Nanobody recognition of a cyclophilin-like fold protein from Roseburia

The site on this cyclophilin-like fold protein from Roseburia sets a proline and a methionine among polar and acidic residues. A binder must cover the small nonpolar patch while compensating the neighbouring groups for any water they lose. All structures and binding effects described here are computed predictions, not laboratory measurements.

Target sequence: MVRIQIANQTGTAEALLNDTVAARDFARRLPCTLVAVPVEDGYEAVTAKGCYDPMESVDHFASGDLVWSGGKLLFCARERAVRRPGGIMVIGHMKAGGASWQKLMGEKLSLAVIHETSRKGE

Starting nanobody: QVQLVEYGGGSVQAGGYLRLSCVASGSISSIKKTGWYRQAPGKERELVASISTDGTTYYADSVKGRFTISRDNAKNTVYLQMNSLKPEDTAVYYCAAAKRGSGGIKYWGQGTQVTVSS

Structure prediction before any mutation:
């Protein structure tokens, strides 16, 4: 599993990426910046198209999931069953913090891999 | 629980053919997709072909036009017909299954060796 930080000028949040091909491919392209704008199911950003394994698709997402679909990344704010040929790629999940990560959306976000579990400077 | 067993691996000369079978048993009604993966020495495992219960198929570019995946529901068996085999097709071939409603692959077979000699 890969931990990532999501940040803007007002705060930070963390997500945990899973072991799917799409999740690993997304992580290799970090650090990056993106803007996630409101959509029906949460907040959506344009991303580069990447590699994925069709066998890893699912037909359901939950609030807090990160869903990748052909050049878009959805930060899910609700639960939904998905009726899409080929399904969707859940690549990770926002760590706990209730709705706090949603307050970061709409502004430019910096995304980066957290390579080590470290505490503040010693 | 689901068990997957592969049959049909072996050695063949380039230009030849083989048919692999993946027989599923157990709680098979939960399977939504079945696929064939292969792994050559020193390489990452790759998806070769898959078939969903709705009949949707996928093929890797490297095998498109040469391999055909099909399903026989009466026998709970998924086939991979491999035609025009090349030395690059040499690998261990694995059957894999994904469950309904779950993320990703839940079941793997033990694998069968396919060797294509020039």

Numbering is sequential along each chain, not by an antibody scheme. Initially, nanobody residues K33, Y37, L47 and S50 surround target M55, while L47 and Y58 lie against target P54. Y37 also hydrogen-bonds to target D53. Every mutation is in the nanobody, and each variant is made from and compared with the parent, the best design so far.

1. K33D reverses the charge of a CDR1 lysine that rests on target M55 and hydrogen-bonds to target S57 and the P54 backbone. The modelled interface improves, and the variant becomes the parent. D33 keeps only the M55 contact, but neighbouring K32 now bonds to the backbone of target S57. The benefit may come from this rearrangement more than from the aspartate itself.

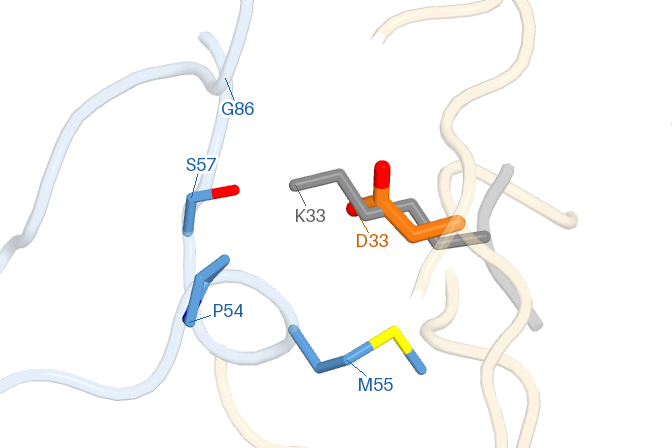
K33D beside target P54, M55 and S57, with the old side chain gray, the new one orange and target residues blue. Each close-up shows one of several predicted models, with close polar atoms joined by dashes; the description keeps to bonds found in a majority of the models.

2. K32H replaces the lysine bonded to target S57, and G101R replaces a CDR3 glycine that grazes target D59 and H60. The pair is expected to enhance affinity and is carried forward. H32 has no stable contact and R101 remains peripheral, but nanobody R100 now hydrogen-bonds to target S57 and lies against V58 and D59. A better seated CDR3 is a plausible cause, though neither mutation can yet take the credit.

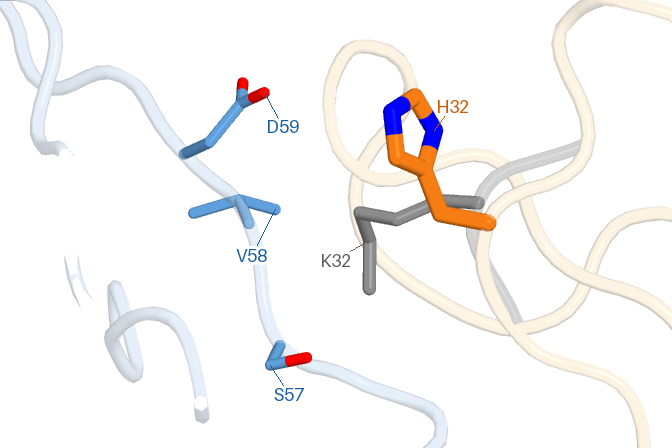
K32H near target S57, V58 and D59.

3. Y58M removes the CDR2 ring on target P54, while R100S removes an arginine that runs along target S57 to D59 and hydrogen-bonds to S57 and the P85 backbone. Predicted binding diminishes sharply. The nanobody cannot be placed reliably, perhaps because two separate supports are altered at once.

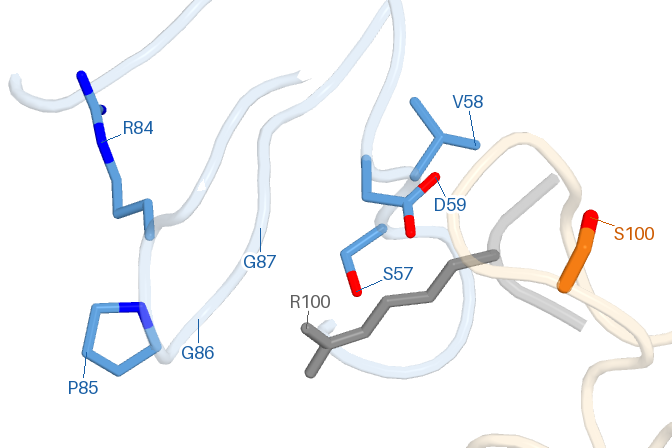
R100S overlaid on the parent's pose, near target S57, V58, D59 and P85.

4. R100P and R101Q replace both CDR3 arginines, the first engaged with target S57 to D59 and P85, the second skimming D59 and H60. The modelled interface deteriorates greatly. Both new residues make only marginal contact, the pose shifts, and nanobody L47 leaves target M55. Proline cannot donate arginine's hydrogen bonds and restricts the backbone, which probably contributes.

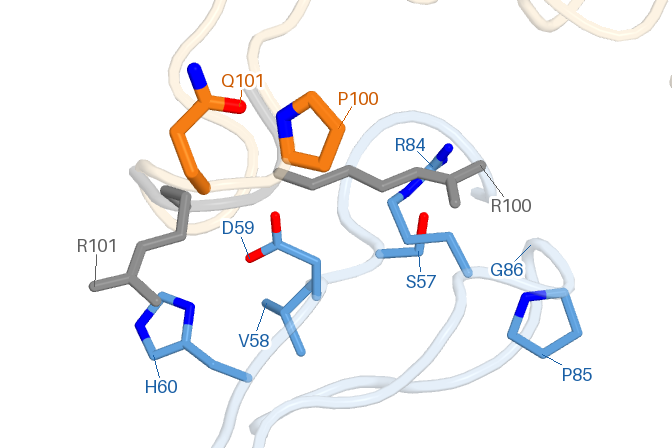
R100P and R101Q beside target S57 to H60 and R84.

5. T34H alters a CDR1 residue at the fringe of target M55, and R101N alters the arginine near target D59 and H60. A large reduction in affinity is expected. N101 hydrogen-bonds to D59, and nanobody R100 and K106 form salt bridges with target D59 and D53, respectively, although R100 loses its bond to S57. These contacts do not explain so large a decline.

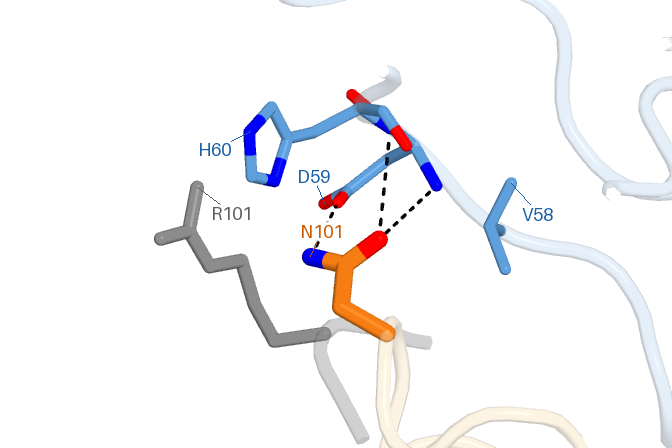
R101N with target V58, D59 and H60.

6. Y58M, at the contact with target P54, is combined with I105D, at a CDR3 isoleucine resting on target M55. The variant is predicted to diminish binding severely. M58 still reaches P54, but D105 has no lasting contact and nanobody L47 loses M55. A carboxylate is probably a poor neighbour for this nonpolar side chain, although the tyrosine's removal may share the blame.

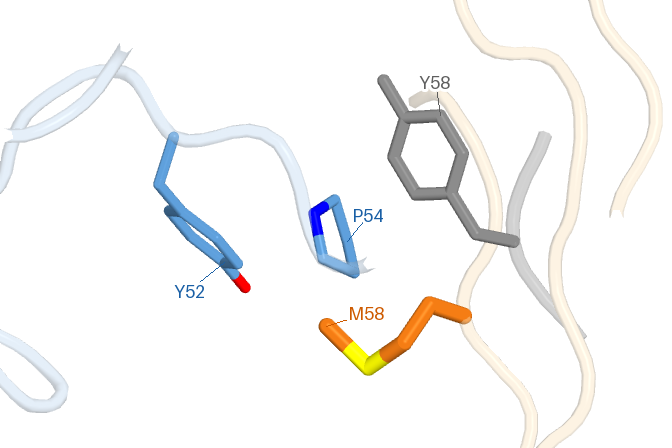
Y58M next to target Y52 and P54.

7. G35I adds bulk at a CDR1 glycine just within reach of target M55, and R100V shortens the arginine spanning target S57 to D59 and P85. The modelled interface deteriorates markedly, with no dependable pose. Isoleucine may crowd the methionine, and valine lacks arginine's reach and polar tip, but the effects cannot be separated.

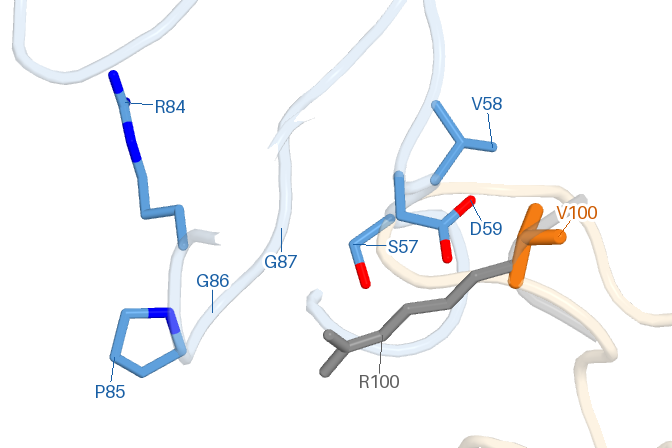
R100V superimposed on the parent's pose, with target S57 to D59 and P85.

8. R101G alone restores glycine where the arginine only brushes target D59 and H60. This is expected to reduce affinity greatly. The G101 backbone hydrogen-bonds to D59, while nanobody R100 loses its bond to target S57 and its packing against V58 and D59. R101 thus seems to act indirectly, favouring a loop shape that positions its neighbour. Its charge may also suit the acidic surface.

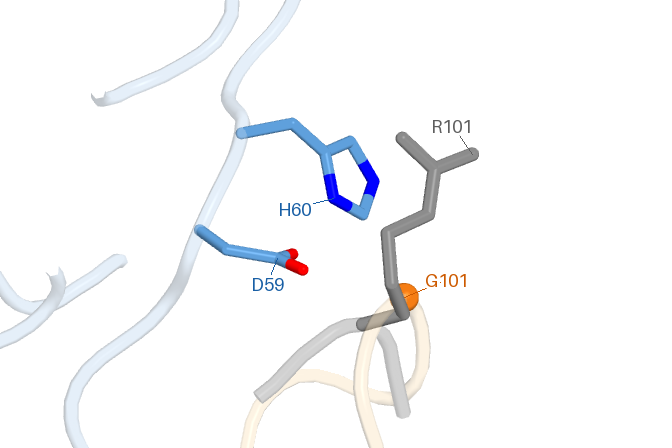
R101G near target D59 and H60.

9. G35Q and A98L enlarge two small residues, in CDR1 and CDR3, that lightly touch target M55. Binding is predicted to diminish steeply, and no reliable arrangement of the complex emerges. Small residues here may be useful for the room they leave the methionine.

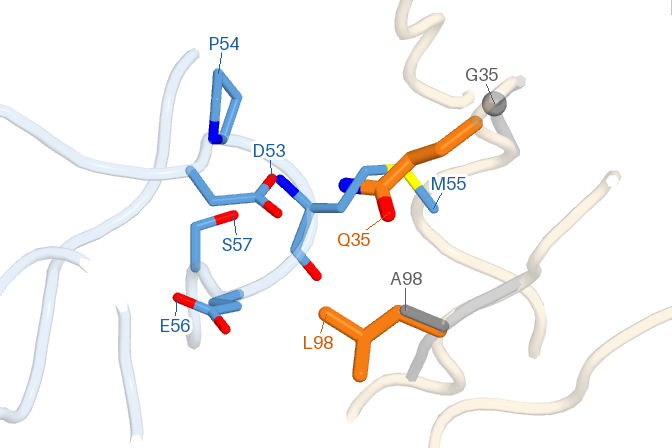
G35Q and A98L laid onto the parent's pose, around target D53 to S57.

10. G103Y puts an aromatic ring on a CDR3 glycine in glancing contact with target V58. The modelled interface deteriorates. Y103 settles against target N18 and nanobody K106 gains a salt bridge with target D53, so the contacts do not account for the result. Lost loop flexibility is one possibility.

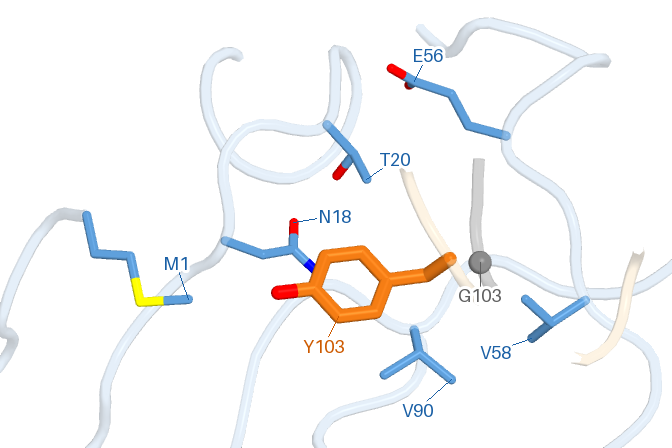
G103Y among target N18, T20, V58 and V90.

11. R101N, now alone, replaces the arginine at the edge of target D59 and H60. The mutation is expected to reduce affinity. As with glycine, the backbone bonds to D59 and nanobody R100 loses contacts with target S57, V58 and D59. A new contact between nanobody H32 and target P85 apparently cannot compensate, which again suggests that R101 supports R100.

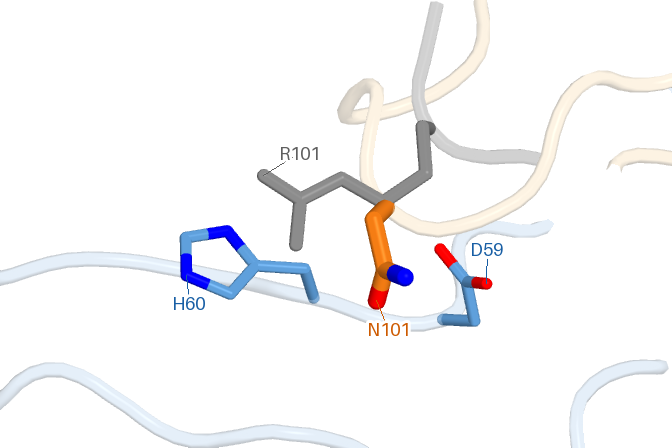
R101N beside target D59 and H60.

12. G103S changes the glycine near target V58, and I105Y changes the isoleucine lying on target M55. Together they are predicted to diminish binding greatly. The pose is too uncertain to assign contacts. Tyrosine may be too large for the space beside M55, though an effect of serine on the loop cannot be excluded.

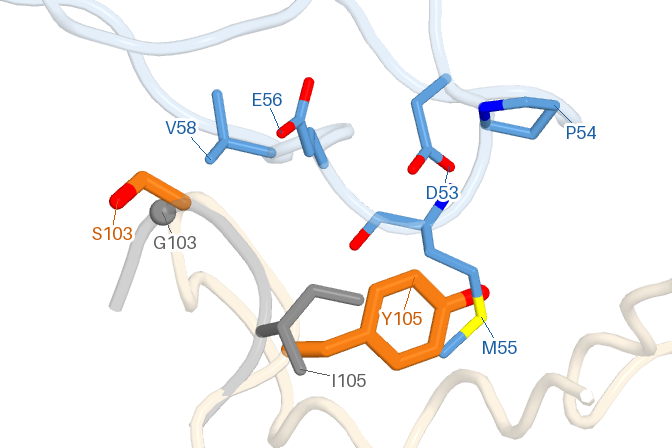
G103S and I105Y overlaid on the parent's pose, near target M55, E56 and V58.

13. D54S, at a CDR2 aspartate that grazes target P85, accompanies R101G, at the arginine bordering target D59 and H60. A large deterioration of the modelled interface follows. S54 has no steady partner, the G101 backbone bonds to D59, and nanobody R100 loses its bond to target S57 and its packing on V58. R101G behaves similarly alone, so little can be inferred about D54S.

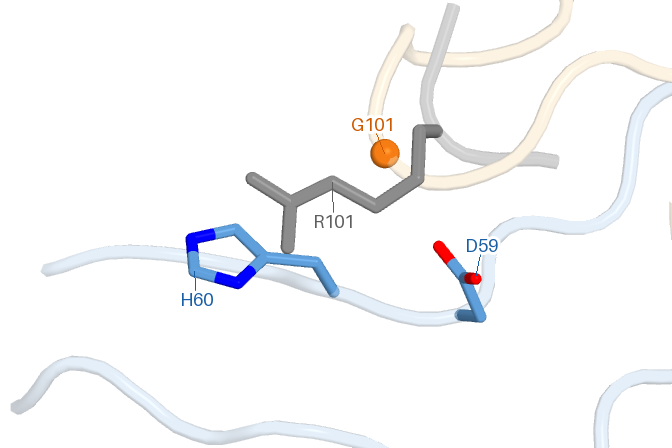
R101G with target D59 and H60.

14. R100K keeps the charge of the residue that contacts target S57 to D59 and P85 but changes its shape. Predicted binding diminishes. K100 retains only packing against D59, while nanobody H32 gains contacts with target D59 and P85 and the R101 backbone bonds to D59. Charge alone seems insufficient: arginine's broad guanidinium group can bridge acceptors that a single ammonium group cannot.

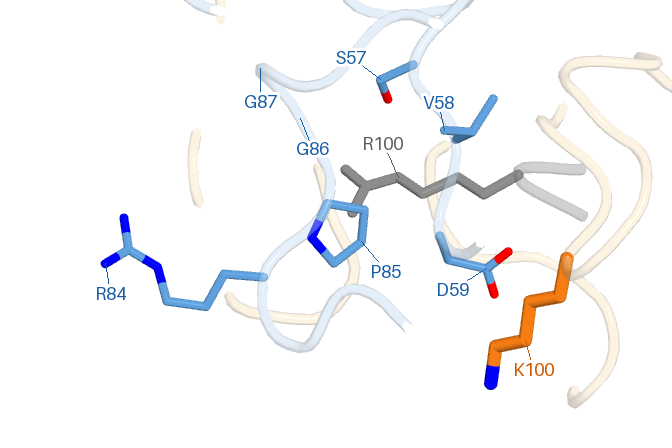
R100K alongside target S57, V58, D59 and P85.

15. S50T adds a methyl group to the CDR2 serine against target M55, and D54G removes the side chain close to target P85. The expected reduction in affinity is large, and no trustworthy pose is found. Crowding at M55 or a looser CDR2 could each be responsible.

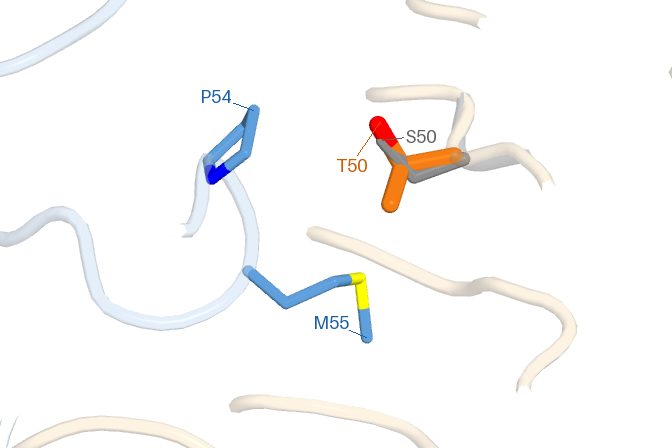
S50T superimposed on the parent's pose, beside target P54 and M55.

16. D33K restores lysine at a position touching target M55, and G103D replaces the glycine that skirts target V58. The variant is predicted to boost binding and succeeds variant 2 as the parent. In a shifted pose, K33 lies on M55 and hydrogen-bonds to the side chain and backbone of target S57. D103 rests against and hydrogen-bonds to target N18, and its backbone bonds to that of target D19. Nanobody R100 gives up its S57 bond and V58 packing, but R100, R101 and K106 gain salt bridges with target D59, D65 and D53, respectively. The two mutations, whose shares are unresolved, appear to align the basic CDR3 with the target's carboxylates while K33 takes over S57.

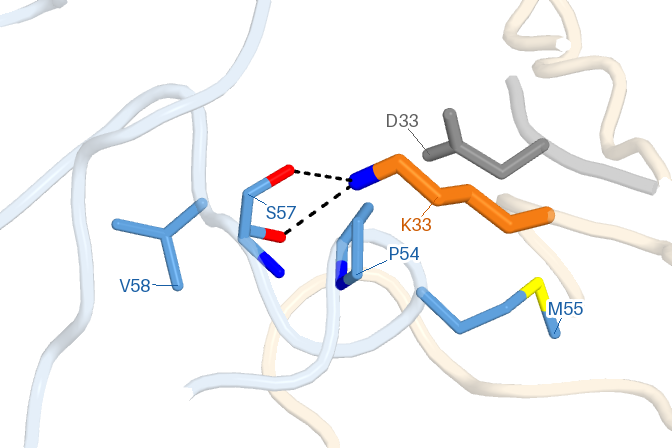
D33K near target P54, M55, S57 and V58.

17. H32R replaces a histidine in faint contact with target D59, and K106L replaces a CDR3 lysine salt-bridged to target D53 and E56. The modelled interface deteriorates. Neither new residue holds a stable contact, although nanobody R100 gains a hydrogen bond to target H60. Leaving the two carboxylates without their counter-charge is the likeliest cause, but K106L is not tested alone.

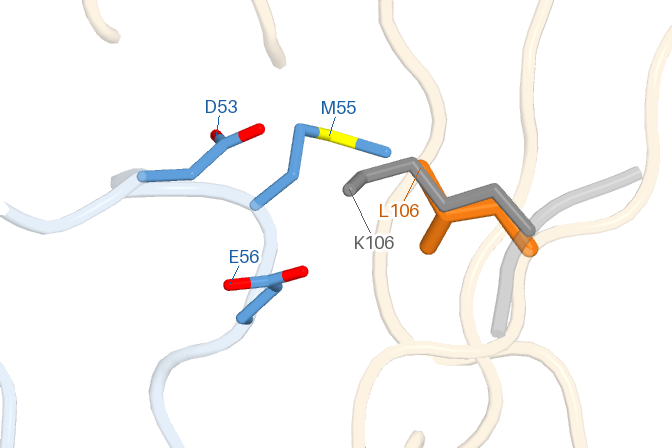
K106L beside target D53, M55 and E56.

18. D103Y replaces the aspartate bonded to target N18 and D19, while G104W replaces a glycine that skims target D19, T20 and E56. The pair is expected to reduce affinity sharply. Y103 lies against target N18, T20 and V90, and W104 scarcely reaches E56. Nanobody K33 and R101 gain packing on target S57 and H60, but the salt bridges from R101 to target D65 and from K106 to target D53 disappear. Added packing seems a poor exchange for these charge pairs.

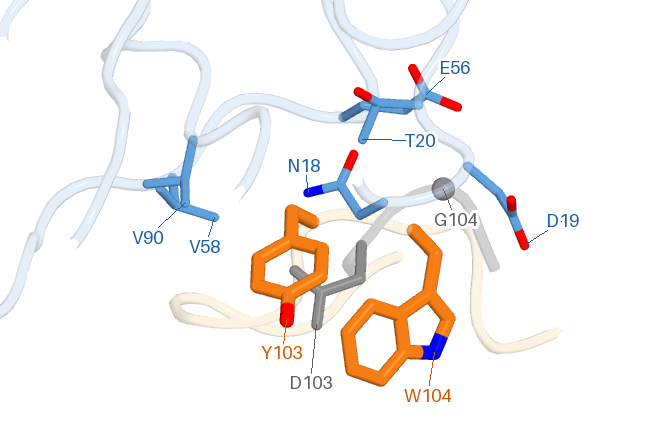
D103Y and G104W among target N18, D19, T20, E56 and V90.

19. G104W alone enlarges the glycine adjoining target D19, T20 and E56. Binding is predicted to diminish greatly. W104 contacts target N18, T20 and E56, but nanobody D103 loses N18 and R101 loses its salt bridge with target D65. The indole probably displaces the polar contacts that glycine lets the loop make.

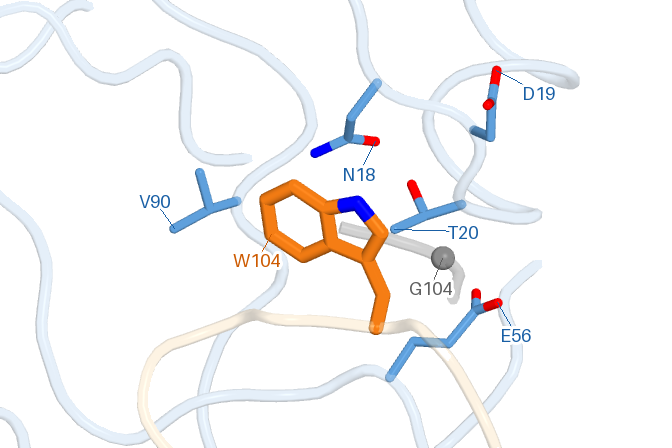
G104W next to target N18, D19, T20 and E56.

The best design overall is variant 16. It differs from the start by K32H, G101R and G103D, since position 33 has returned to lysine. Its modelled interface is greatly improved over the starting one, and is predicted with moderate confidence.

Final nanobody: QVQLVEYGGGSVQAGGYLRLSCVASGSISSIHKTGWYRQAPGKERELVASISTDGTTYYADSVKGRFTISRDNAKNTVYLQMNSLKPEDTAVYYCAAAKRRSDGIKYWGQGTQVTVSS

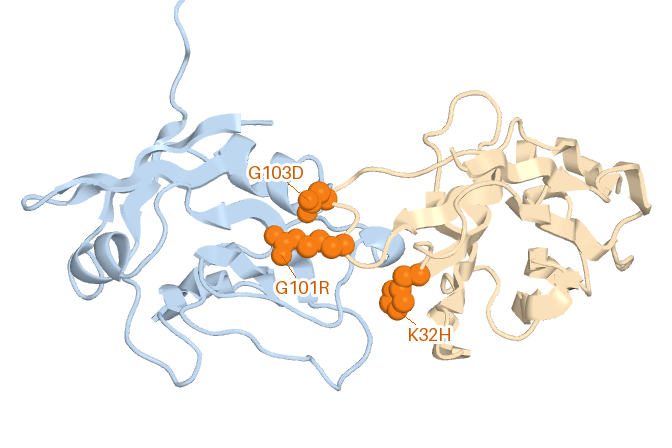
The whole final complex, with the target pale blue, the nanobody pale orange and side chains that differ from the start as orange spheres.

The predictions favour a binder that encloses target P54 and M55 with K33, Y37, L47, S50 and Y58, using Y37 and K33 also to hydrogen-bond to target D53 and S57. Position 33 depends on context: aspartate is preferred in the starting design, while lysine serves in the final pose. Keeping G35, S50 and A98 small and I105 aliphatic appears prudent, although that evidence comes entirely from paired mutations.

Around this core, the predictions favour a CDR3 that answers the target's acids, with R100 for target D59, R101 for D65 and K106 for D53 and E56. A short polar side chain at 103, here aspartate, suits target N18, and glycine at 104 appears to leave it room. The changes to avoid are replacing either arginine, even by lysine at 100, removing the charge at 106, and adding aromatic bulk at 103 or 104, where new contacts come with poorer predicted binding.